Researcher: What surface does this nanobody cover on its target, a DUF2624 domain-containing protein from Bacillaceae?

The target sequence is: MKIFENIINHKINNITSTELLKYSKQFKIKITNEEAVKLANHLNGRKVNIFKPNERAQLIREVAKLTSPATAKELNDLFNLFAEQ

The starting nanobody is: QVQLQESGGGLVQPGGSLRLSCAASGFTFIFYVMSWVRQAPGEGREWVSYISIRGTTTYYADSVKGRFTIARDNVKNTLYLLMDSLKSDDTAVYYCARAASIRIKGRSLSGYGVWGQGTQVTVSS

Structure prediction before any mutation:
């Protein structure tokens, strides 16, 4: 059973802007309130599996367009941390 | 509030077994590497074991390798240490410890920022 992956993917695909801002502080990822709203709206109801490299890469490209390349890099590093463990 | 609460310690004979539990609350358990650390009387803290956030990769100090098993239940937010073939040298207070941040893993004690109050394990000859 892939309990860990299911929990992470579910959080990502159902994340609110409030949760995004909370986790960004915990993970030291810079994101504005406006960016958090844009990201939450983009992610909500998606079925992305960040543990599949091609789906993860596509999501990160979308994040770079919605926020910035710097924020996307920080998020990619976080997703790689979860994928490697 | 962030809390770790150990249980399951006690008095056992050499060669005996114990199962320690650590209940986590007040934080998102699945984000953090977790460790067991012990402190024998009059000694400093000694790292015992850590477990990856998935629960699939485990690491042990040489002194306990082959005898101790670390596990985590990411549904129940609980960390475990199964201790077999206990020796008098295993007598210590055992602490559950959470990594100070999600980016930290490993055996360095300075990497752990949340600690339980400990549970006493006594192995009497």

Modeller: It covers a largely hydrophobic helical patch where the two ends of the target chain meet. Every binding outcome here comes from a predicted interface, so both structures and outcomes are computed, not measured.

Numbering runs sequentially along each chain, without an antibody scheme. The binder's I30 and F31 in CDR1, I53 and R54 in CDR2, and I102 in CDR3 form the starting interface. The best design so far serves as the baseline.

Researcher: What does I53F with R54L do?

Modeller: Predicted affinity falls. Both original residues rest against target F4 and Q85, and R54 forms a salt bridge with target E5, which leucine cannot make. The variant has no reliable pose, and the two effects cannot be separated.

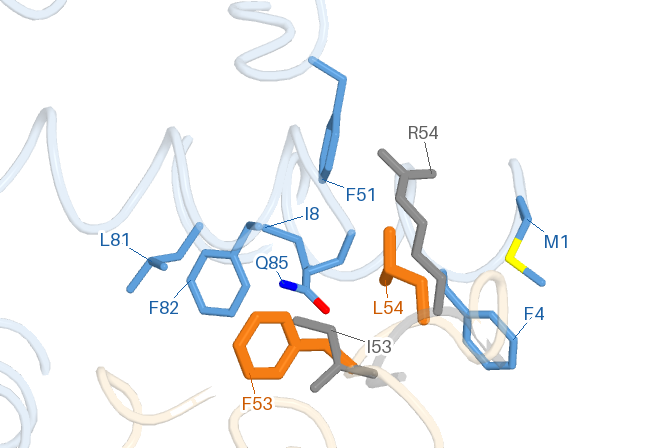
I53F and R54L near target F4, F82 and Q85, with old side chains gray, new ones orange and target residues blue. Here and below, any dashes link polar atoms that lie close in one sampled model; the text follows the consensus of the predictions, so the two can differ.

Researcher: And F31I with I102F?

Modeller: The pair is predicted to weaken binding. Binder F31 lies against target I8, Y23, F27 and F82, and I102 against target F27 and L78. Both replacements remain hydrophobic, so shape may matter, though their placement is uncertain.

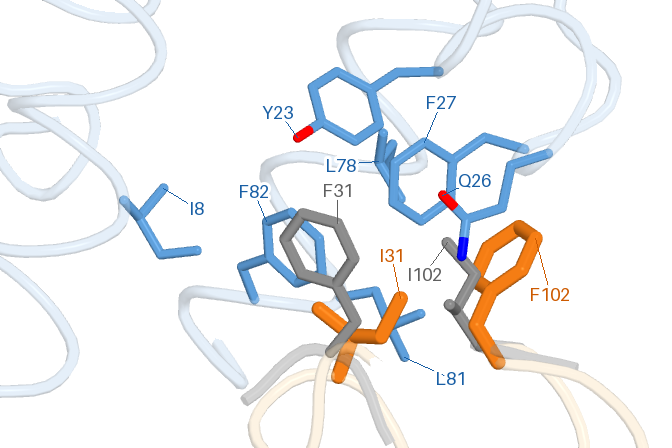
F31I and I102F beside target I8, Y23, F27, L78 and F82.

Researcher: What about R54E with R103L?

Modeller: Predicted affinity is much lower. Binder R103 only grazes target L81, whereas R54 pairs with target E5. A glutamate there could repel E5, but that is an inference, without a trustworthy pose.

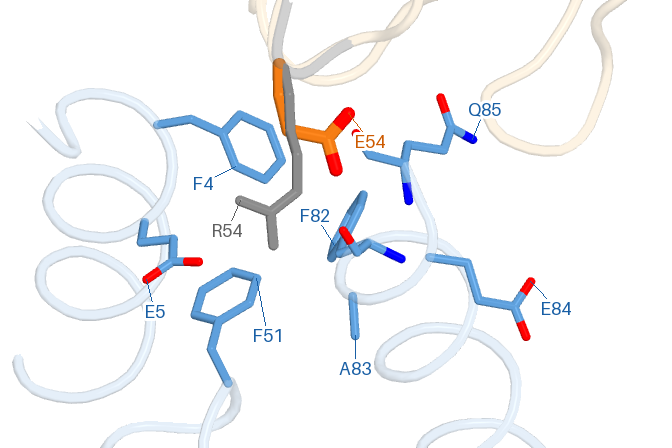
R54E, laid onto the baseline pose, near target F4, E5 and Q85.

Researcher: How does R54K fare alone?

Modeller: It makes a poorer predicted binder, with no dependable pose. Lysine keeps the charge, so arginine's broad guanidinium group may be needed to engage target E5 and the Q85 backbone together.

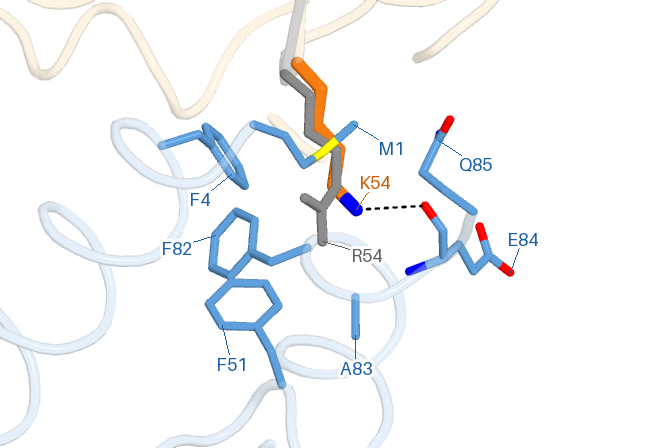
R54K near target M1, F4 and Q85.

Researcher: Suppose R54E comes with K105V?

Modeller: Predicted affinity falls sharply. Binder K105 merely brushes target Q85, and the new contacts are unresolved. The charge reversal beside target E5 is again a plausible cause, though it is not isolated.

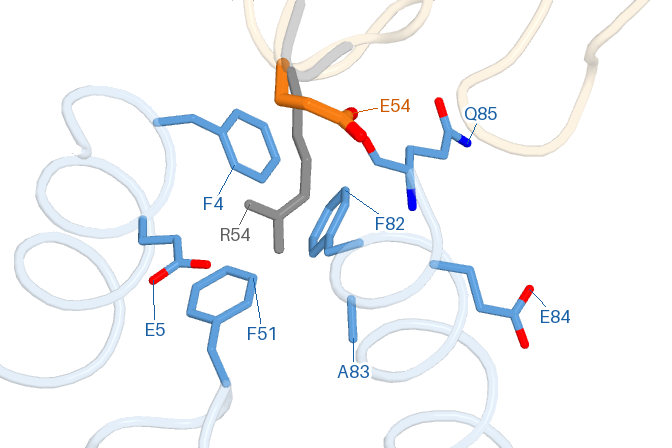
R54E, superimposed on the baseline pose, with target E5, E84 and Q85.

Researcher: What happens with F31L and V33W?

Modeller: They are predicted to destabilize the complex. Leucine may fill the hydrophobic site of binder F31 less fully, and tryptophan adds bulk where V33 hardly reaches target Q85. The pose is too uncertain to settle either idea.

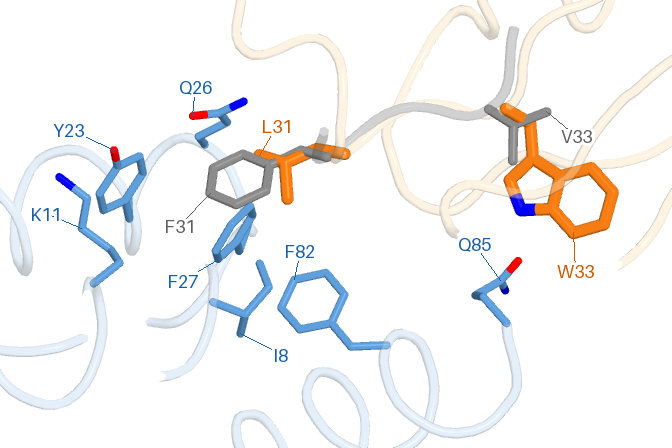
F31L and V33W with target I8, Y23, F27, F82 and Q85.

Researcher: And R54V by itself?

Modeller: Predicted affinity is lower. The variant cannot be placed with confidence, but valine's side chain can supply neither the salt bridge to target E5 nor the hydrogen bond to the target's Q85 backbone.

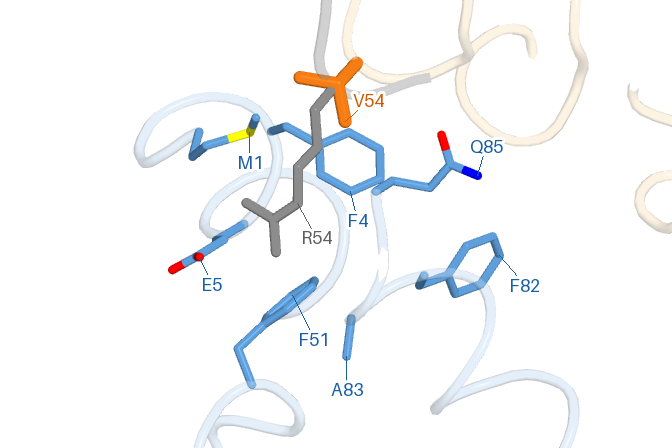
R54V near target F4, E5 and Q85.

Researcher: What about I30S with I102F?

Modeller: That is a much poorer predicted binder. Binder I30 sits on target F4, I7 and I8, a greasy surface that small, polar serine probably covers badly. The phenylalanine may contribute too, and no reliable pose emerges.

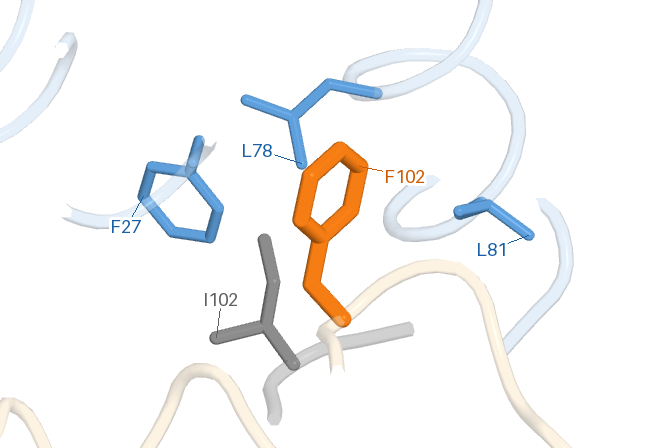
I102F beside target F27, L78 and L81.

Researcher: How about I30V with I53L?

Modeller: Predicted affinity rises greatly, and this variant becomes the baseline. V30 still meets target F4, I7 and I8. L53 keeps the packing against target F4, F82 and Q85, and its backbone still hydrogen-bonds to Q85. Elsewhere, binder T28 and F31 gain contact with target K11, and binder Y32 with target Q26. Subtly reshaped hydrophobic side chains may let CDR1 settle closer, but neither change can take the credit alone.

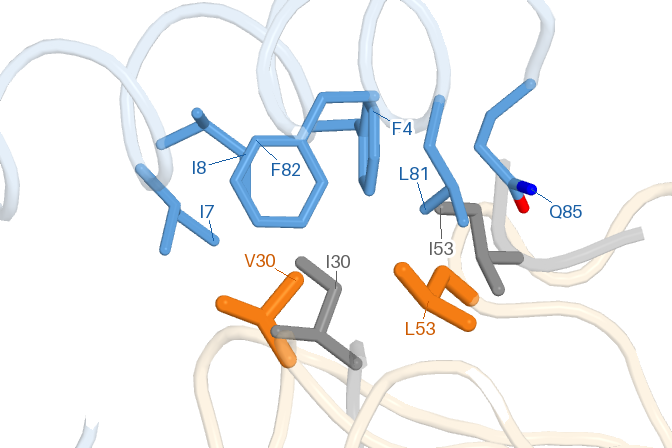
I30V and I53L against target F4, I7, I8, F82 and Q85.

Researcher: From there, what do R54Q and T56Q do?

Modeller: They are predicted to weaken binding greatly. Binder Q54 lies against target M1, F4 and Q85, but loses the E5 salt bridge and the bond to the Q85 backbone. Binder position 56 makes only glancing contact before and after, so those lost polar links are the likelier cause.

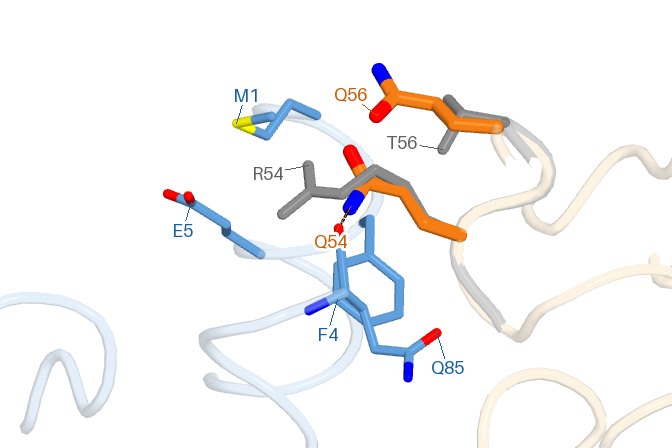
R54Q and T56Q with target M1, F4, E5 and Q85.

Researcher: And R103A with G111D?

Modeller: This is a better predicted binder, and both changes carry forward. Binder R103 hydrogen-bonds to the target's E74 backbone, whereas A103 nestles against target L81. Binder I102 also gains packing with target L78 and a backbone hydrogen bond to target Q26. Alanine may let the loop sit closer. Binder position 111 has no lasting contact either way, but an indirect effect remains possible.

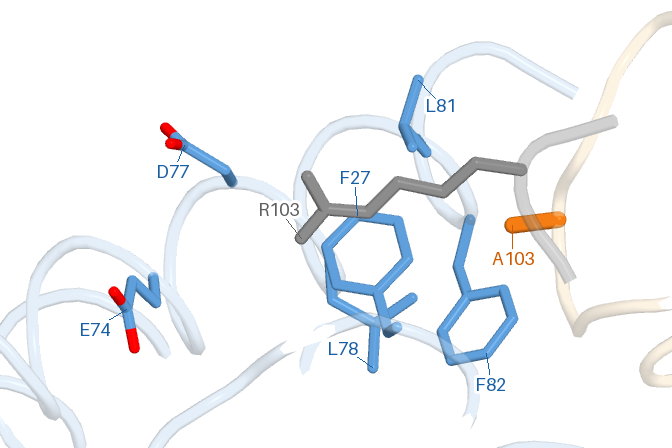
R103A near target E74, L78 and L81.

Researcher: What comes of S101H with I102V?

Modeller: Predicted affinity drops steeply. Binder S101 presses against target Q26 and hydrogen-bonds to its backbone, while histidine scarcely touches it. Binder I102 meets target Y23, F27 and L78 and bonds to Q26, while valine keeps only F27. Binder A103 also loses target L81, suggesting that this stretch of CDR3 loosens as a unit.

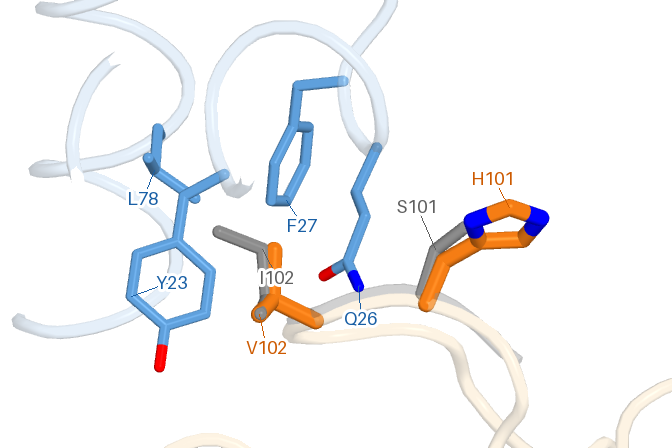
S101H and I102V beside target Y23, Q26, F27 and L78.

Researcher: What about T28I with R54Y?

Modeller: They are predicted to destabilize the complex severely. Binder T28 hydrogen-bonds to target Y23, and isoleucine lacks its hydroxyl. Tyrosine at 54 has no positive charge for target E5. Either could matter, and the new arrangement is uncertain.

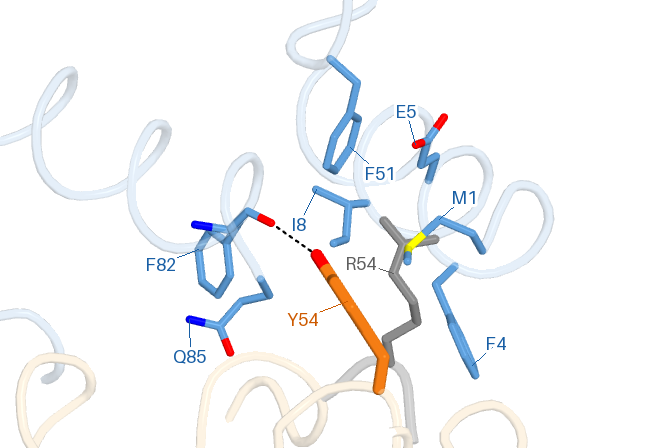
R54Y near target F4, E5 and Q85.

Researcher: And R54W with K105Q?

Modeller: Predicted affinity is far lower, and no convincing pose results. Binder K105 only skims target Q85, so suspicion falls mainly on losing arginine's links to target E5 and Q85.

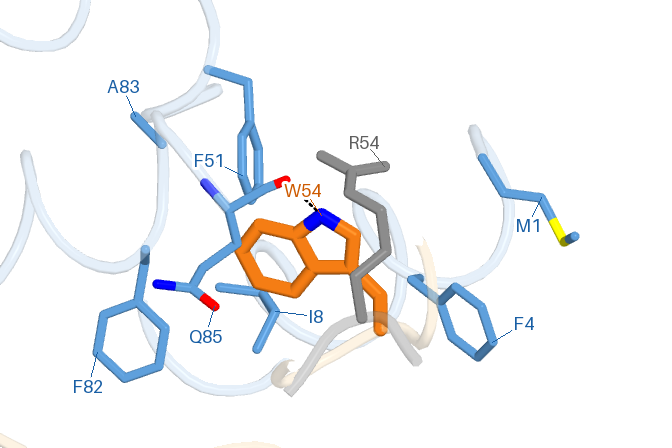
R54W with target M1, F4, F82 and Q85.

Researcher: What does K105G do alone?

Modeller: It is predicted to strengthen binding and joins the baseline. Lysine's faint contact with target Q85 gives way to no persistent contact, so the contacts at this position do not explain the gain. Glycine might permit a more comfortable loop shape.

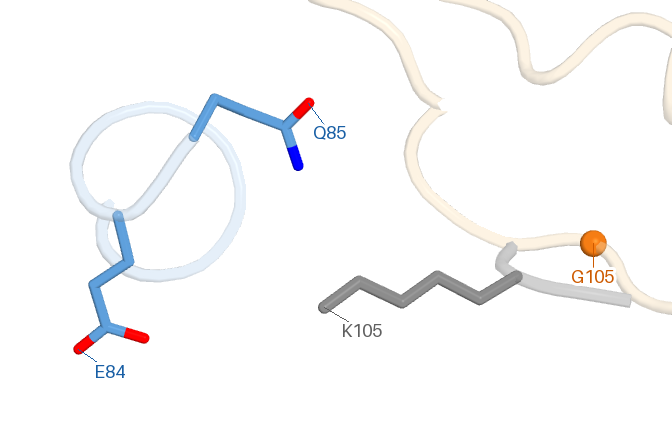
K105G near target E84 and Q85.

Researcher: How do L53F and S101N fare?

Modeller: They give a far poorer predicted binder. F53 keeps leucine's packing and adds target L81, but loses its backbone bond to target Q85. N101 still touches target Q26 without serine's hydrogen bond, and binder A103 loses target L81. New contacts appear, including bonds from binder R54 and T56 to the backbone of target F82 and Q85 respectively, but apparently do not compensate.

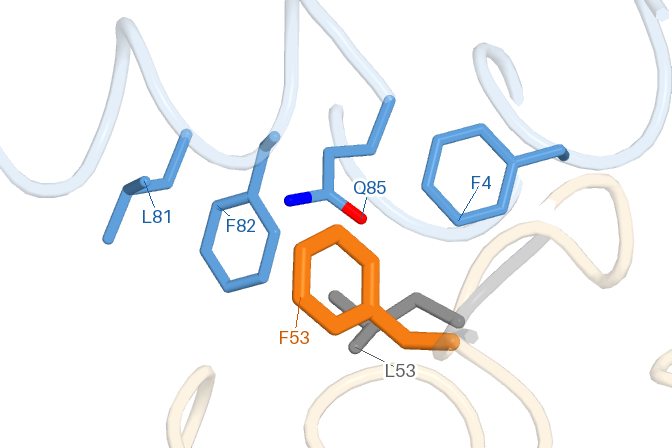
L53F against target F4, L81, F82 and Q85.

Researcher: What about R54W on its own?

Modeller: Predicted affinity falls a long way. In this baseline, R54 pairs with target E5 and hydrogen-bonds to the backbone of target M1 and Q85, linking both ends of that chain. Neutral, rigid tryptophan probably cannot reproduce this, although its position is unresolved.

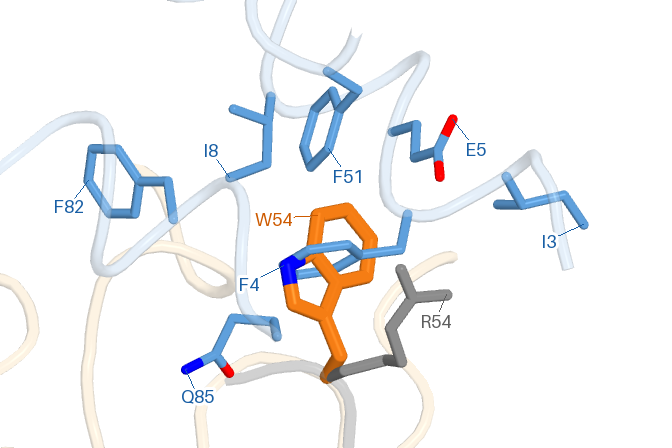
R54W, laid onto the baseline pose, near target F4, E5 and Q85.

Researcher: And I102L with A103R?

Modeller: The pair is predicted to weaken binding substantially. L102 touches target F27 and L78, but lacks isoleucine's contact with target Y23 and backbone bond to Q26. R103 trades target L81 for a salt bridge and hydrogen bond with target E74, while binder S101 loses its bond to target Q26. The loop's grip around Q26 seems worth more than the new charge pair.

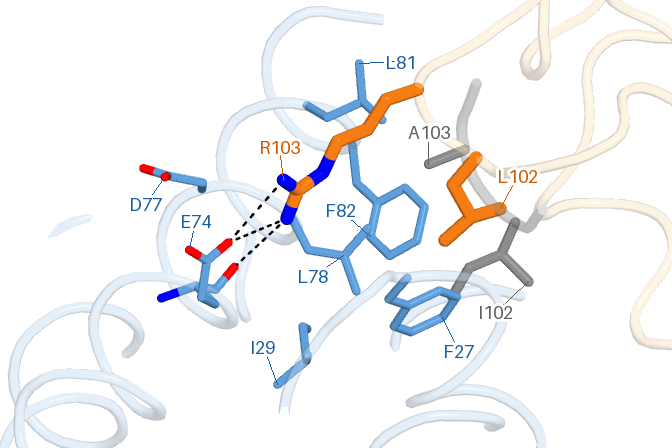
I102L and A103R with target F27, E74, L78 and L81.

Researcher: What does R54I do?

Modeller: Predicted affinity is much lower. Isoleucine rests against target M1, F4 and Q85, but arginine's salt bridge and hydrogen bonds are gone. Since this is a single change, it suggests that packing alone is insufficient here.

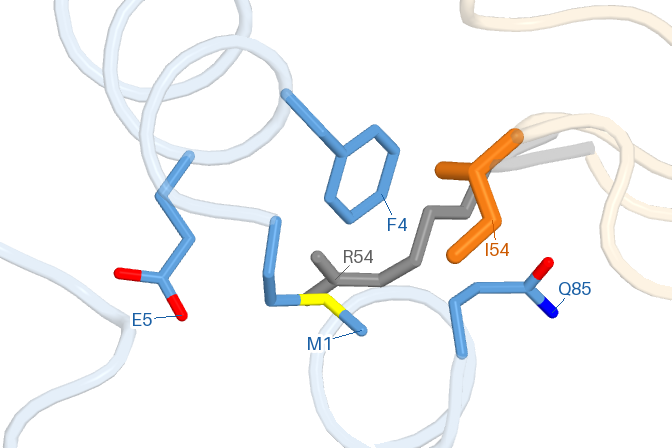
R54I beside target M1, F4, E5 and Q85.

Researcher: Which design is best overall?

Modeller: The one carrying I30V, I53L, R103A, K105G and G111D. Its predicted affinity is far higher than the starting design's, and its interface is modelled with confidence.

Its sequence is: QVQLQESGGGLVQPGGSLRLSCAASGFTFVFYVMSWVRQAPGEGREWVSYISLRGTTTYYADSVKGRFTIARDNVKNTLYLLMDSLKSDDTAVYYCARAASIAIGGRSLSDYGVWGQGTQVTVSS

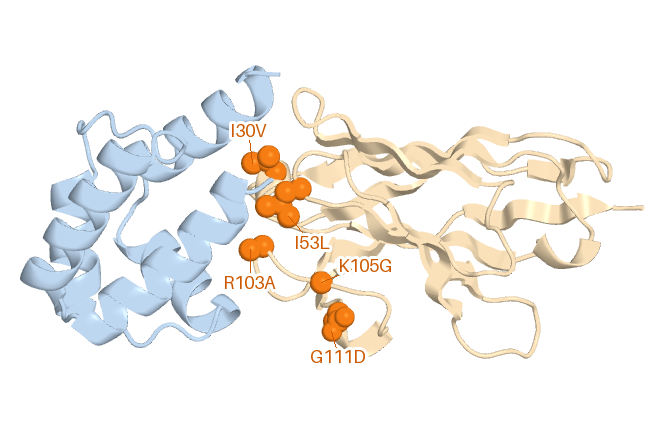
The whole final complex, with the target pale blue, the binder pale orange and side chains that differ from the start as orange spheres.

Researcher: So what does this target want from a binder?

Modeller: The predictions favor closely fitted hydrophobic side chains, held by specific polar links. Arginine at binder position 54 is the clearest preference, joining target E5, M1 and Q85. Every variant replacing it has lower predicted affinity, even with lysine.

Around target F4, they favor the modest aliphatic pair of binder V30 and L53, with aromatic F31 covering target I8, K11, Y23 and F82. Binder T28 and Y32 add hydrogen bonds to target Y23 and Q26 respectively.

In CDR3, they favor small, polar S101 and branched I102, both bonded to target Q26, along with small A103 on target L81 and glycine at 105. Binder I104 covers target F27, though no variant tests it.

Above all, the predictions argue against replacing R54. With less certainty, because those changes come in pairs, they also disfavor serine at binder position 30, aliphatic residues at 31, phenylalanine at 53, larger residues at 101 and substitutes for I102.